Binding to this site on a DUF3775 domain-containing protein from a Candidatus Melainabacteria bacterium is a problem of mixed polarity. Acidic and basic side chains lie close together among aromatic rings, and a loop between helices exposes its backbone, so an antibody Fv must satisfy neighbouring groups with opposing preferences. All structures and effects on binding described here were computed, and none was measured.

Target sequence: MSVLKLTKTLDAEIVLEIIKLSDQSRNTERLMFQKLMTNQTQADAESPKRSLIDVLNSMSDEQVIELTALMWLGRGDYANETVKDAYLDALEVARKAFKREEVGYLVDKPLKAYLLKAMEFEADGAL

Starting Fv: VH: EVQLVESGGGLVQPGGSLRLSCAASGFTSRTTWAHWVRQAPGKGLEWVAYINLNVGDTDYADSVKGRFTISADTSKNTAYLQMNSLRAEDTAVYYCSRLNFPGPSRPYEEYWGQGTLVTVSS VL: DIQMTQSPSSLSASVGDRVTITCRASQAVFEKLAWYQQKPGKAPKLLIYAATSLQSGVPSRFSGSGSGTDFTLTISSLQPEDFATYYCQSYDDPLTFGQGTKVEIK

Co-folded model of the target and the binder:
Amino acid sequence: MSVLKLTKTLDAEIVLEIIKLSDQSRNTERLMFQKLMTNQTQADAESPKRSLIDVLNSMSDEQVIELTALMWLGRGDYANETVKDAYLDALEVARKAFKREEVGYLVDKPLKAYLLKAMEFEADGAL
Amino acid sequence: EVQLVESGGGLVQPGGSLRLSCAASGFTSRTTWAHWVRQAPGKGLEWVAYINLNVGDTDYADSVKGRFTISADTSKNTAYLQMNSLRAEDTAVYYCSRLNFPGPSRPYEEYWGQGTLVTVSS
Amino acid sequence: DIQMTQSPSSLSASVGDRVTITCRASQAVFEKLAWYQQKPGKAPKLLIYAATSLQSGVPSRFSGSGSGTDFTLTISSLQPEDFATYYCQSYDDPLTFGQGTKVEIK
């Protein structure tokens, strides 16, 4: 498995796991808002969200900083830059503002959409 | 020159619908977010909705969830706000805004339209 | 949801005064905090972004400070053109405006 070229401590395997857990958590919450849901369905939604929280809490500070920057890259926060320069701008902001309790910030973000886009930008070498 | 032009405001009865448009022109670089922000007469600014034009992600203020839908047509450089089940408290000037977030290498790029009035009244 | 609470709701001040407006977020917003000025009948105008960075074309008498949950906009020497309503806003998701602070001359 190849590592992400932009990140030093965060690899593609853990990013893909985060994408999976975030997607599962958000899909269950969407169903709760659109249709009648059982108590069992509610418990299922909490399980993927809990697992995502646990993964994020197990990551080193630098891994969380890199994940945040990667998400902001995919979100498009730093348009009009090369992929590397956009990532480095995001990384500088994420590192300067980092506090561990900010893992909660990431839990509710649409991580699948943004992290997949970031991986696409890296593969293409173009924003 | 960058311009954002809102249209579609007007008078509508409670329970009715309106569709607002925000046509963009003059951009030399892509903007990532389109927002709708409203201001009721004599009141403060209230964020209503955003769409991330890069990936299509959307979110809404609690006061409008389930009633309003933001969308965009990138081929027309236009964002939309579909407003259904309108209530008297939705009466406001609605602004559209486009922005990219700032970073160490780039300043904040933010643009606002002139606003369009929506009045919900019997 | 983030609640953004501004203080004071309004104030009166004389030309030349130092004016301070505070904004408190109900949870951390990092540095993704903006300050806006709005005059009647106009769209808001961005003054400060990233909590402390002055937008191009904004007079240097405006400055921003703070981090985490507590932020301050300062006007070092109030001018006649500065009477307006001022808003703080978190501009990461979730997006939330403060309720506004009206600054009146006198």

Numbering is sequential along each chain. Binder residues carry the prefix VH or VL, and unprefixed residues belong to the target. In the starting model, CDR-H1 and CDR-H2 hydrogen-bonded to the backbone from Gly74 to Gly76, CDR-H3 reached Asp89, and VL met the charged group of Arg75, Asp77 and Lys109. Each variant was built on the best design so far, the incumbent, and compared with it.

VL F30Q left predicted binding unchanged. The CDR-L1 phenylalanine had rested against Ala97, Glu102 and Tyr105, whereas glutamine touched only Tyr105. The ring's wider reach apparently contributed little, and the starting design remained the incumbent.

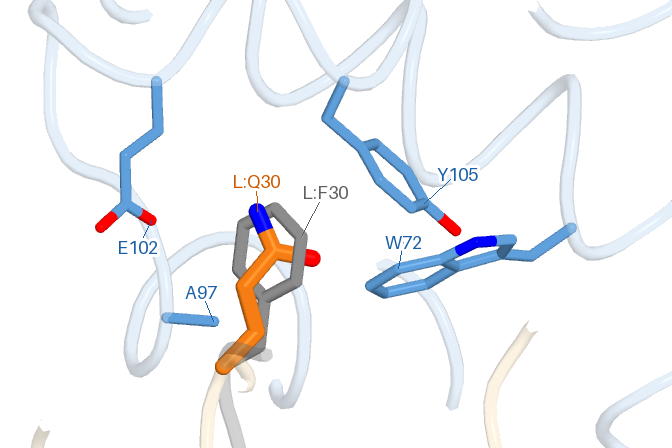
VL F30Q near Trp72, Ala97, Glu102 and Tyr105, with the old side chain in gray, the new one in orange and target residues in blue. The close-ups each come from a single predicted structure, whose polar contacts are dashed; some don't hold up in repeat predictions, and the text doesn't count them.

With VH F101Y, predicted affinity stayed about the same. Either ring at this CDR-H3 position lay against Asp77, and the added hydroxyl found no hydrogen-bond partner on the target.

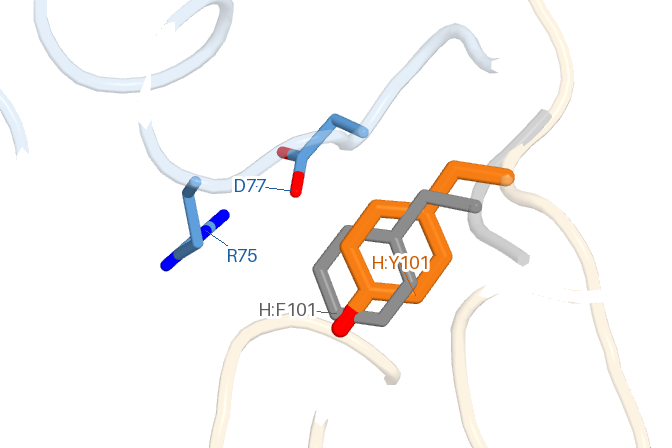
VH F101Y beside Arg75 and Asp77.

VH W33R was also neutral for predicted binding. The CDR-H1 tryptophan had leaned on Arg75. Arginine formed a salt bridge with Asp77 but brought its positive charge close to Arg75, so attraction and repulsion may have cancelled.

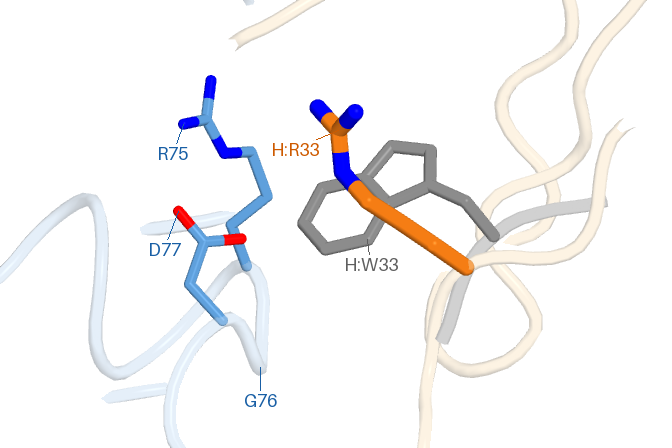
VH W33R with Arg75, Gly76 and Asp77.

VH R30I made no appreciable difference to predicted affinity. This CDR-H1 arginine had only grazed Ala79, and isoleucine made no lasting contact, so little was given up.

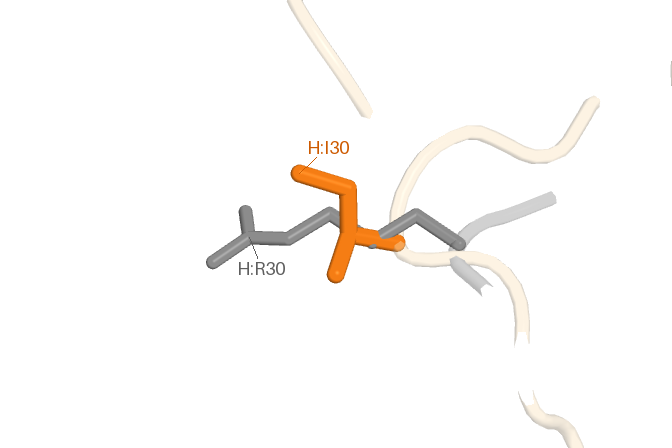
VH R30I, with no target residue close enough to be drawn.

Predicted binding was unchanged by VH S29Q. Neither serine nor the longer glutamine engaged the target consistently from this part of CDR-H1.

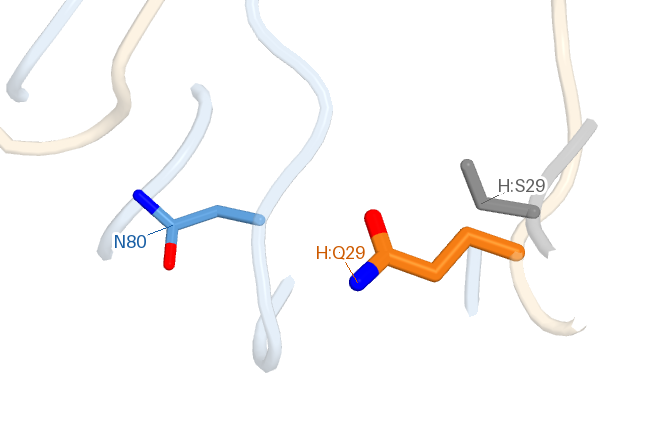
VH S29Q in the vicinity of Asn80.

VH N52E reduced predicted binding and was discarded. The CDR-H2 asparagine had hydrogen-bonded to the Arg75 backbone, whereas glutamate only brushed that residue and formed no salt bridge. VH Thr32 also lost its hydrogen bond and close fit to Gly76, although VL Glu31 gained a bond to Tyr78. A carboxylate cannot donate a hydrogen bond as an amide can, which may have loosened the hold on this backbone.

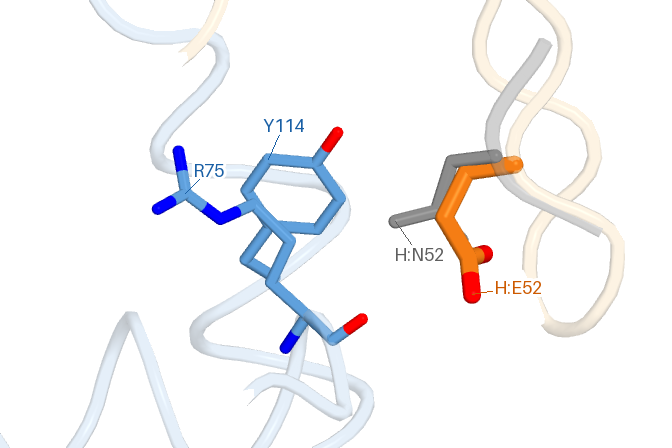
VH N52E with Arg75 and Tyr114.

VL K32R improved predicted binding and became the incumbent. Like lysine, arginine at this CDR-L1 position lay against Trp72 and formed a salt bridge with Asp77, despite the nearby positive charge of Arg75. It also hydrogen-bonded to Tyr78. The broad guanidinium group, with its several donors, probably served both polar partners better than an amine could.

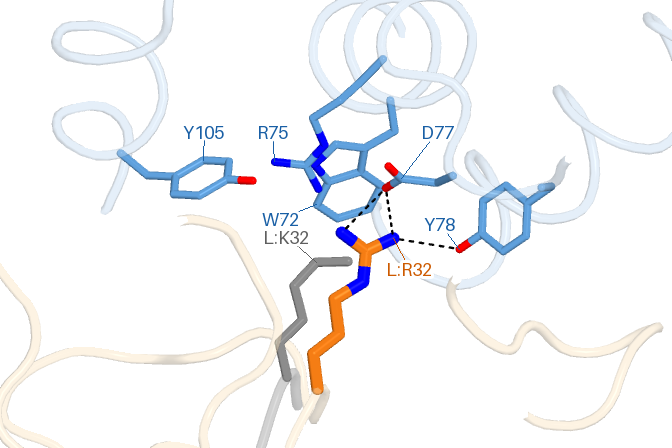
VL K32R among Trp72, Arg75, Asp77, Tyr78 and Tyr105.

VH R106H left predicted affinity about level, and the incumbent was kept. In this comparison, the CDR-H3 arginine hydrogen-bonded to the Asn80 backbone and contacted Asn80 and Glu81. Histidine retained only the Glu81 contact, while VH Val55 gained one with Ala113.

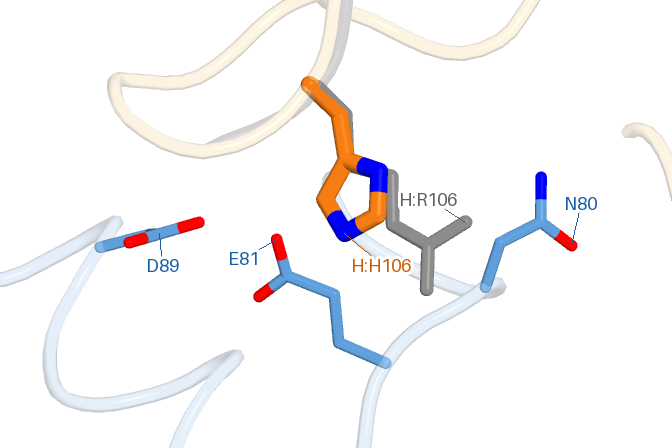
VH R106H near Asn80, Glu81 and Asp89.

Predicted affinity was lower with VL R32F. Phenylalanine still met Trp72, but the salt bridge to Asp77 and the hydrogen bond to Tyr78 disappeared, as did the bond from VH Asp57 to Tyr114. Removing the like-charge pairing with Arg75, and another between VL Asp92 and Asp77, evidently did not compensate.

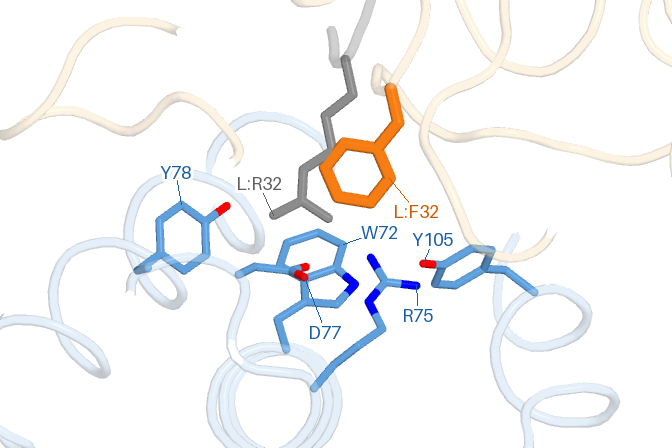
VL R32F among Trp72, Arg75, Asp77, Tyr78 and Tyr105.

VH N52Y was expected to hurt binding. Tyrosine lay against Arg75 and hydrogen-bonded to it, but the asparagine's bond to the backbone was gone. So were the backbone bonds from VH Thr32 to Gly76 and VH Asn54 to Gly74, and the contact of VH Trp33 with Arg75. New contacts with Asp77 and Ala79 did not offset these losses. As with glutamate, a larger replacement seemed to disturb the neighbouring backbone bonding.

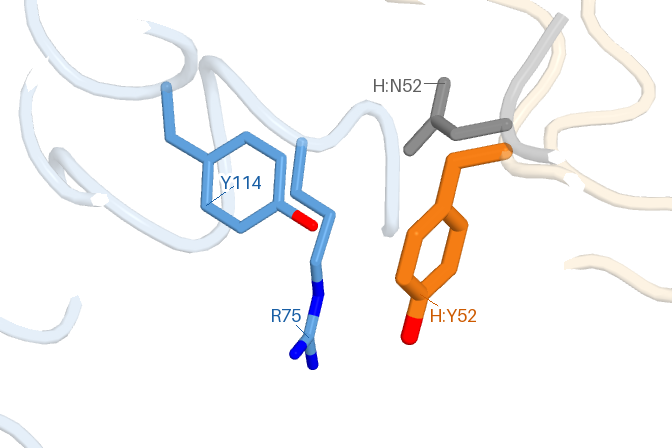
VH N52Y with Arg75 and Tyr114.

VL F30L had no clear effect on predicted binding. Leucine kept the contacts that phenylalanine made with Trp72 and Tyr105 in this incumbent, but lost Ala97. Elsewhere, VH Phe101 reached Tyr78 and VL Ser67 hydrogen-bonded to Lys99. Together with the glutamine variant, this suggested that an aromatic ring was dispensable here.

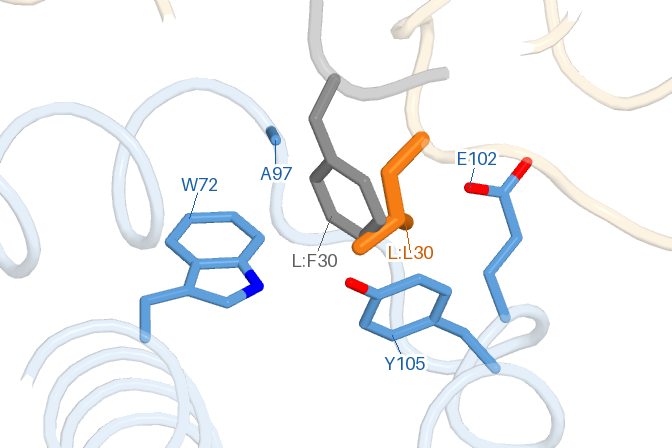
VL F30L near Trp72, Ala97, Glu102 and Tyr105.

For VH S105Y, predicted affinity was essentially unchanged. The CDR-H3 serine's hydrogen bond to Asp89 gave way to glancing contacts with Asp89 and Glu92. VH Arg106 gained a salt bridge with Glu81, which may have balanced the loss.

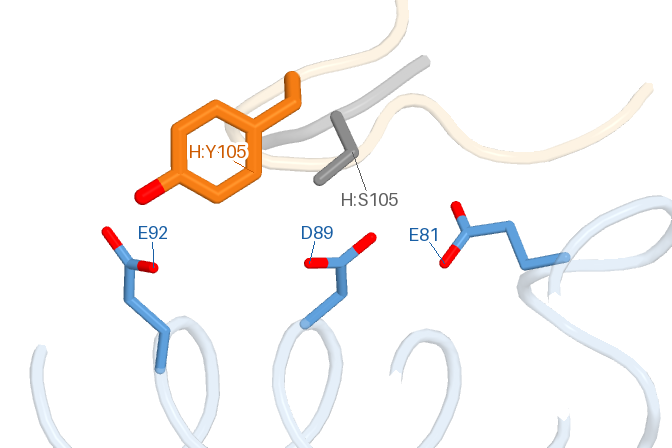
VH S105Y with Glu81, Asp89 and Glu92.

VL R32M reduced predicted binding. Methionine preserved the Trp72 contact but offered nothing to Asp77 or Tyr78. The bond from VH Asp57 to Tyr114 was lost again, along with a main-chain hydrogen bond between VH Phe101 and Asp77. Since a flexible nonpolar side chain failed as the ring had, the missing charge and donors were the likely cause.

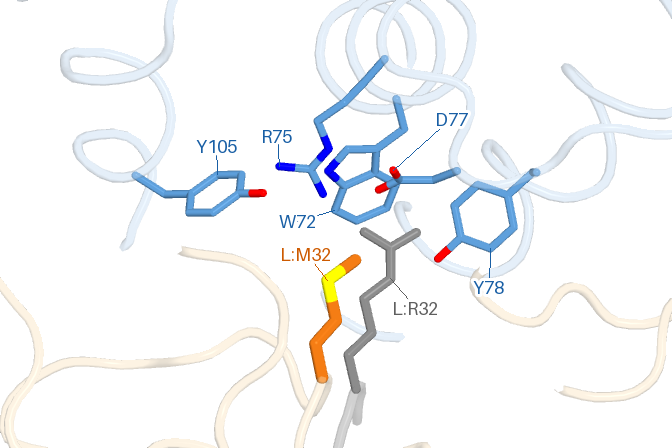
VL R32M among Trp72, Arg75, Asp77, Tyr78 and Tyr105.

VH S29G neither raised nor lowered predicted affinity appreciably. Serine had at most skimmed Asn80, and glycine made no persistent contact. Added contacts from VH Val55 to Ala113 and VH Asp57 to Pro110 brought no evident benefit, so VL K32R remained the only mutation carried forward.

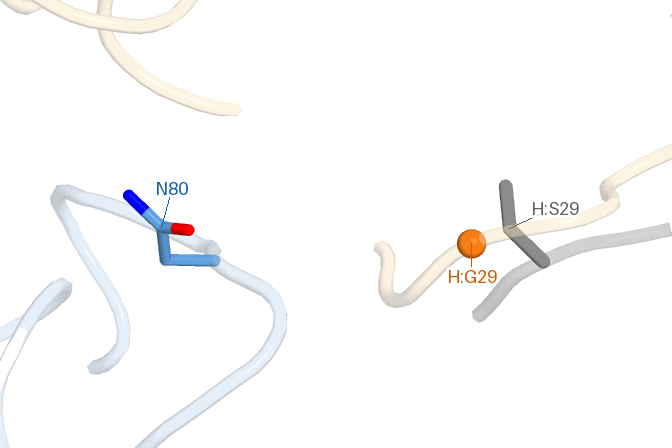
VH S29G in the vicinity of Asn80.

Predicted affinity was higher with VL D93S, and this variant became the incumbent. The CDR-L3 aspartate had formed salt bridges with Arg75 and Lys109. Serine hydrogen-bonded to both instead and kept the backbone bond to Lys109. VH Trp33 gained a hydrogen bond to Asp77, while VH Asn52 and VH Val55 gained contacts with Tyr114 and Ala113, respectively. With VL Asp92 already pairing with the same basic residues, an adjacent carboxylate may have been redundant, and a small neutral group may have let the interface settle more closely.

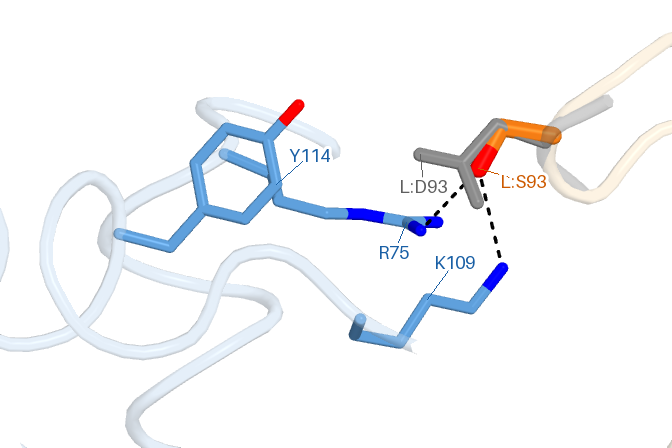
VL D93S with Arg75, Lys109 and Tyr114.

VH R106H, now made alongside VL Ser93, improved predicted binding and was carried forward. Arginine in this incumbent contacted only Ala79, whereas histidine lay against both Ala79 and Asn80, although VH Pro104 lost touch with Val93. Arginine had no backbone bond to surrender this time, which might account for the difference from the earlier neutral result, but these small shifts did not fully explain the gain.

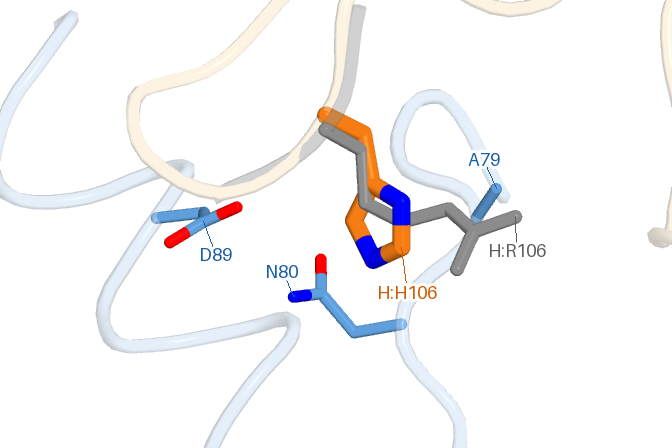
VH R106H near Ala79, Asn80 and Asp89.

VH T32W sharply reduced predicted binding and was rejected. The CDR-H1 threonine had fitted against Gly76 and hydrogen-bonded to the backbone of Arg75 and Gly76. Tryptophan still touched Gly76 but made neither bond, and VH Asn52 lost its contact with Tyr114. The bulky indole probably could not reproduce the close approach of a small hydroxyl to the main chain.

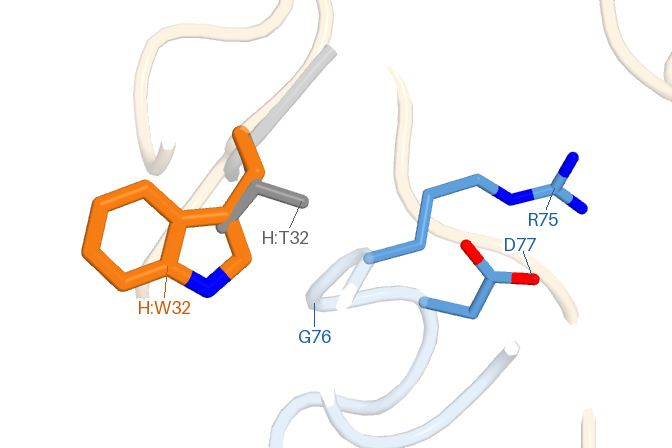
VH T32W with Arg75, Gly76 and Asp77.

The best design overall was VL K32R + VL D93S + VH R106H. Its predicted binding was greatly improved over the start, and its interface was modelled with confidence.

Final Fv: VH: EVQLVESGGGLVQPGGSLRLSCAASGFTSRTTWAHWVRQAPGKGLEWVAYINLNVGDTDYADSVKGRFTISADTSKNTAYLQMNSLRAEDTAVYYCSRLNFPGPSHPYEEYWGQGTLVTVSS VL: DIQMTQSPSSLSASVGDRVTITCRASQAVFERLAWYQQKPGKAPKLLIYAATSLQSGVPSRFSGSGSGTDFTLTISSLQPEDFATYYCQSYDSPLTFGQGTKVEIK

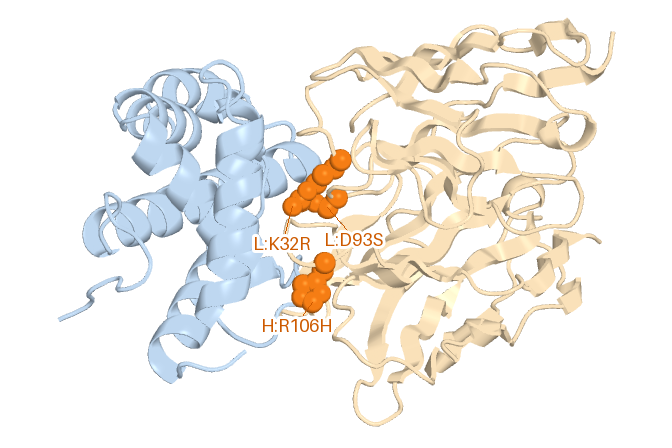
The final complex, with the target in pale blue, the binder in pale orange and side chains that differ from the start as orange spheres.

Taken together, the predictions favored small polar side chains facing the target backbone from Gly74 to Gly76, particularly VH Thr32 and VH Asn52, with VH Asn54 bonded alongside. At the charged patch they favored arginine at VL 32, which reached Trp72, Asp77 and Tyr78 together, and neutral serine at VL 93 next to VL Asp92. Histidine at VH 106 was preferred only in the background containing that serine. VH Val55 and VH Asp57 covered the region around Tyr114, although neither they, VH Asn54 nor VL Asp92 were varied.

The substitutions tried at VH 29, 30, 33, 101 and 105 and at VL 30 made little predicted difference. The changes to avoid, according to the models, were bulk at VH 32, a large or acidic residue at VH 52, and a nonpolar residue at VL 32.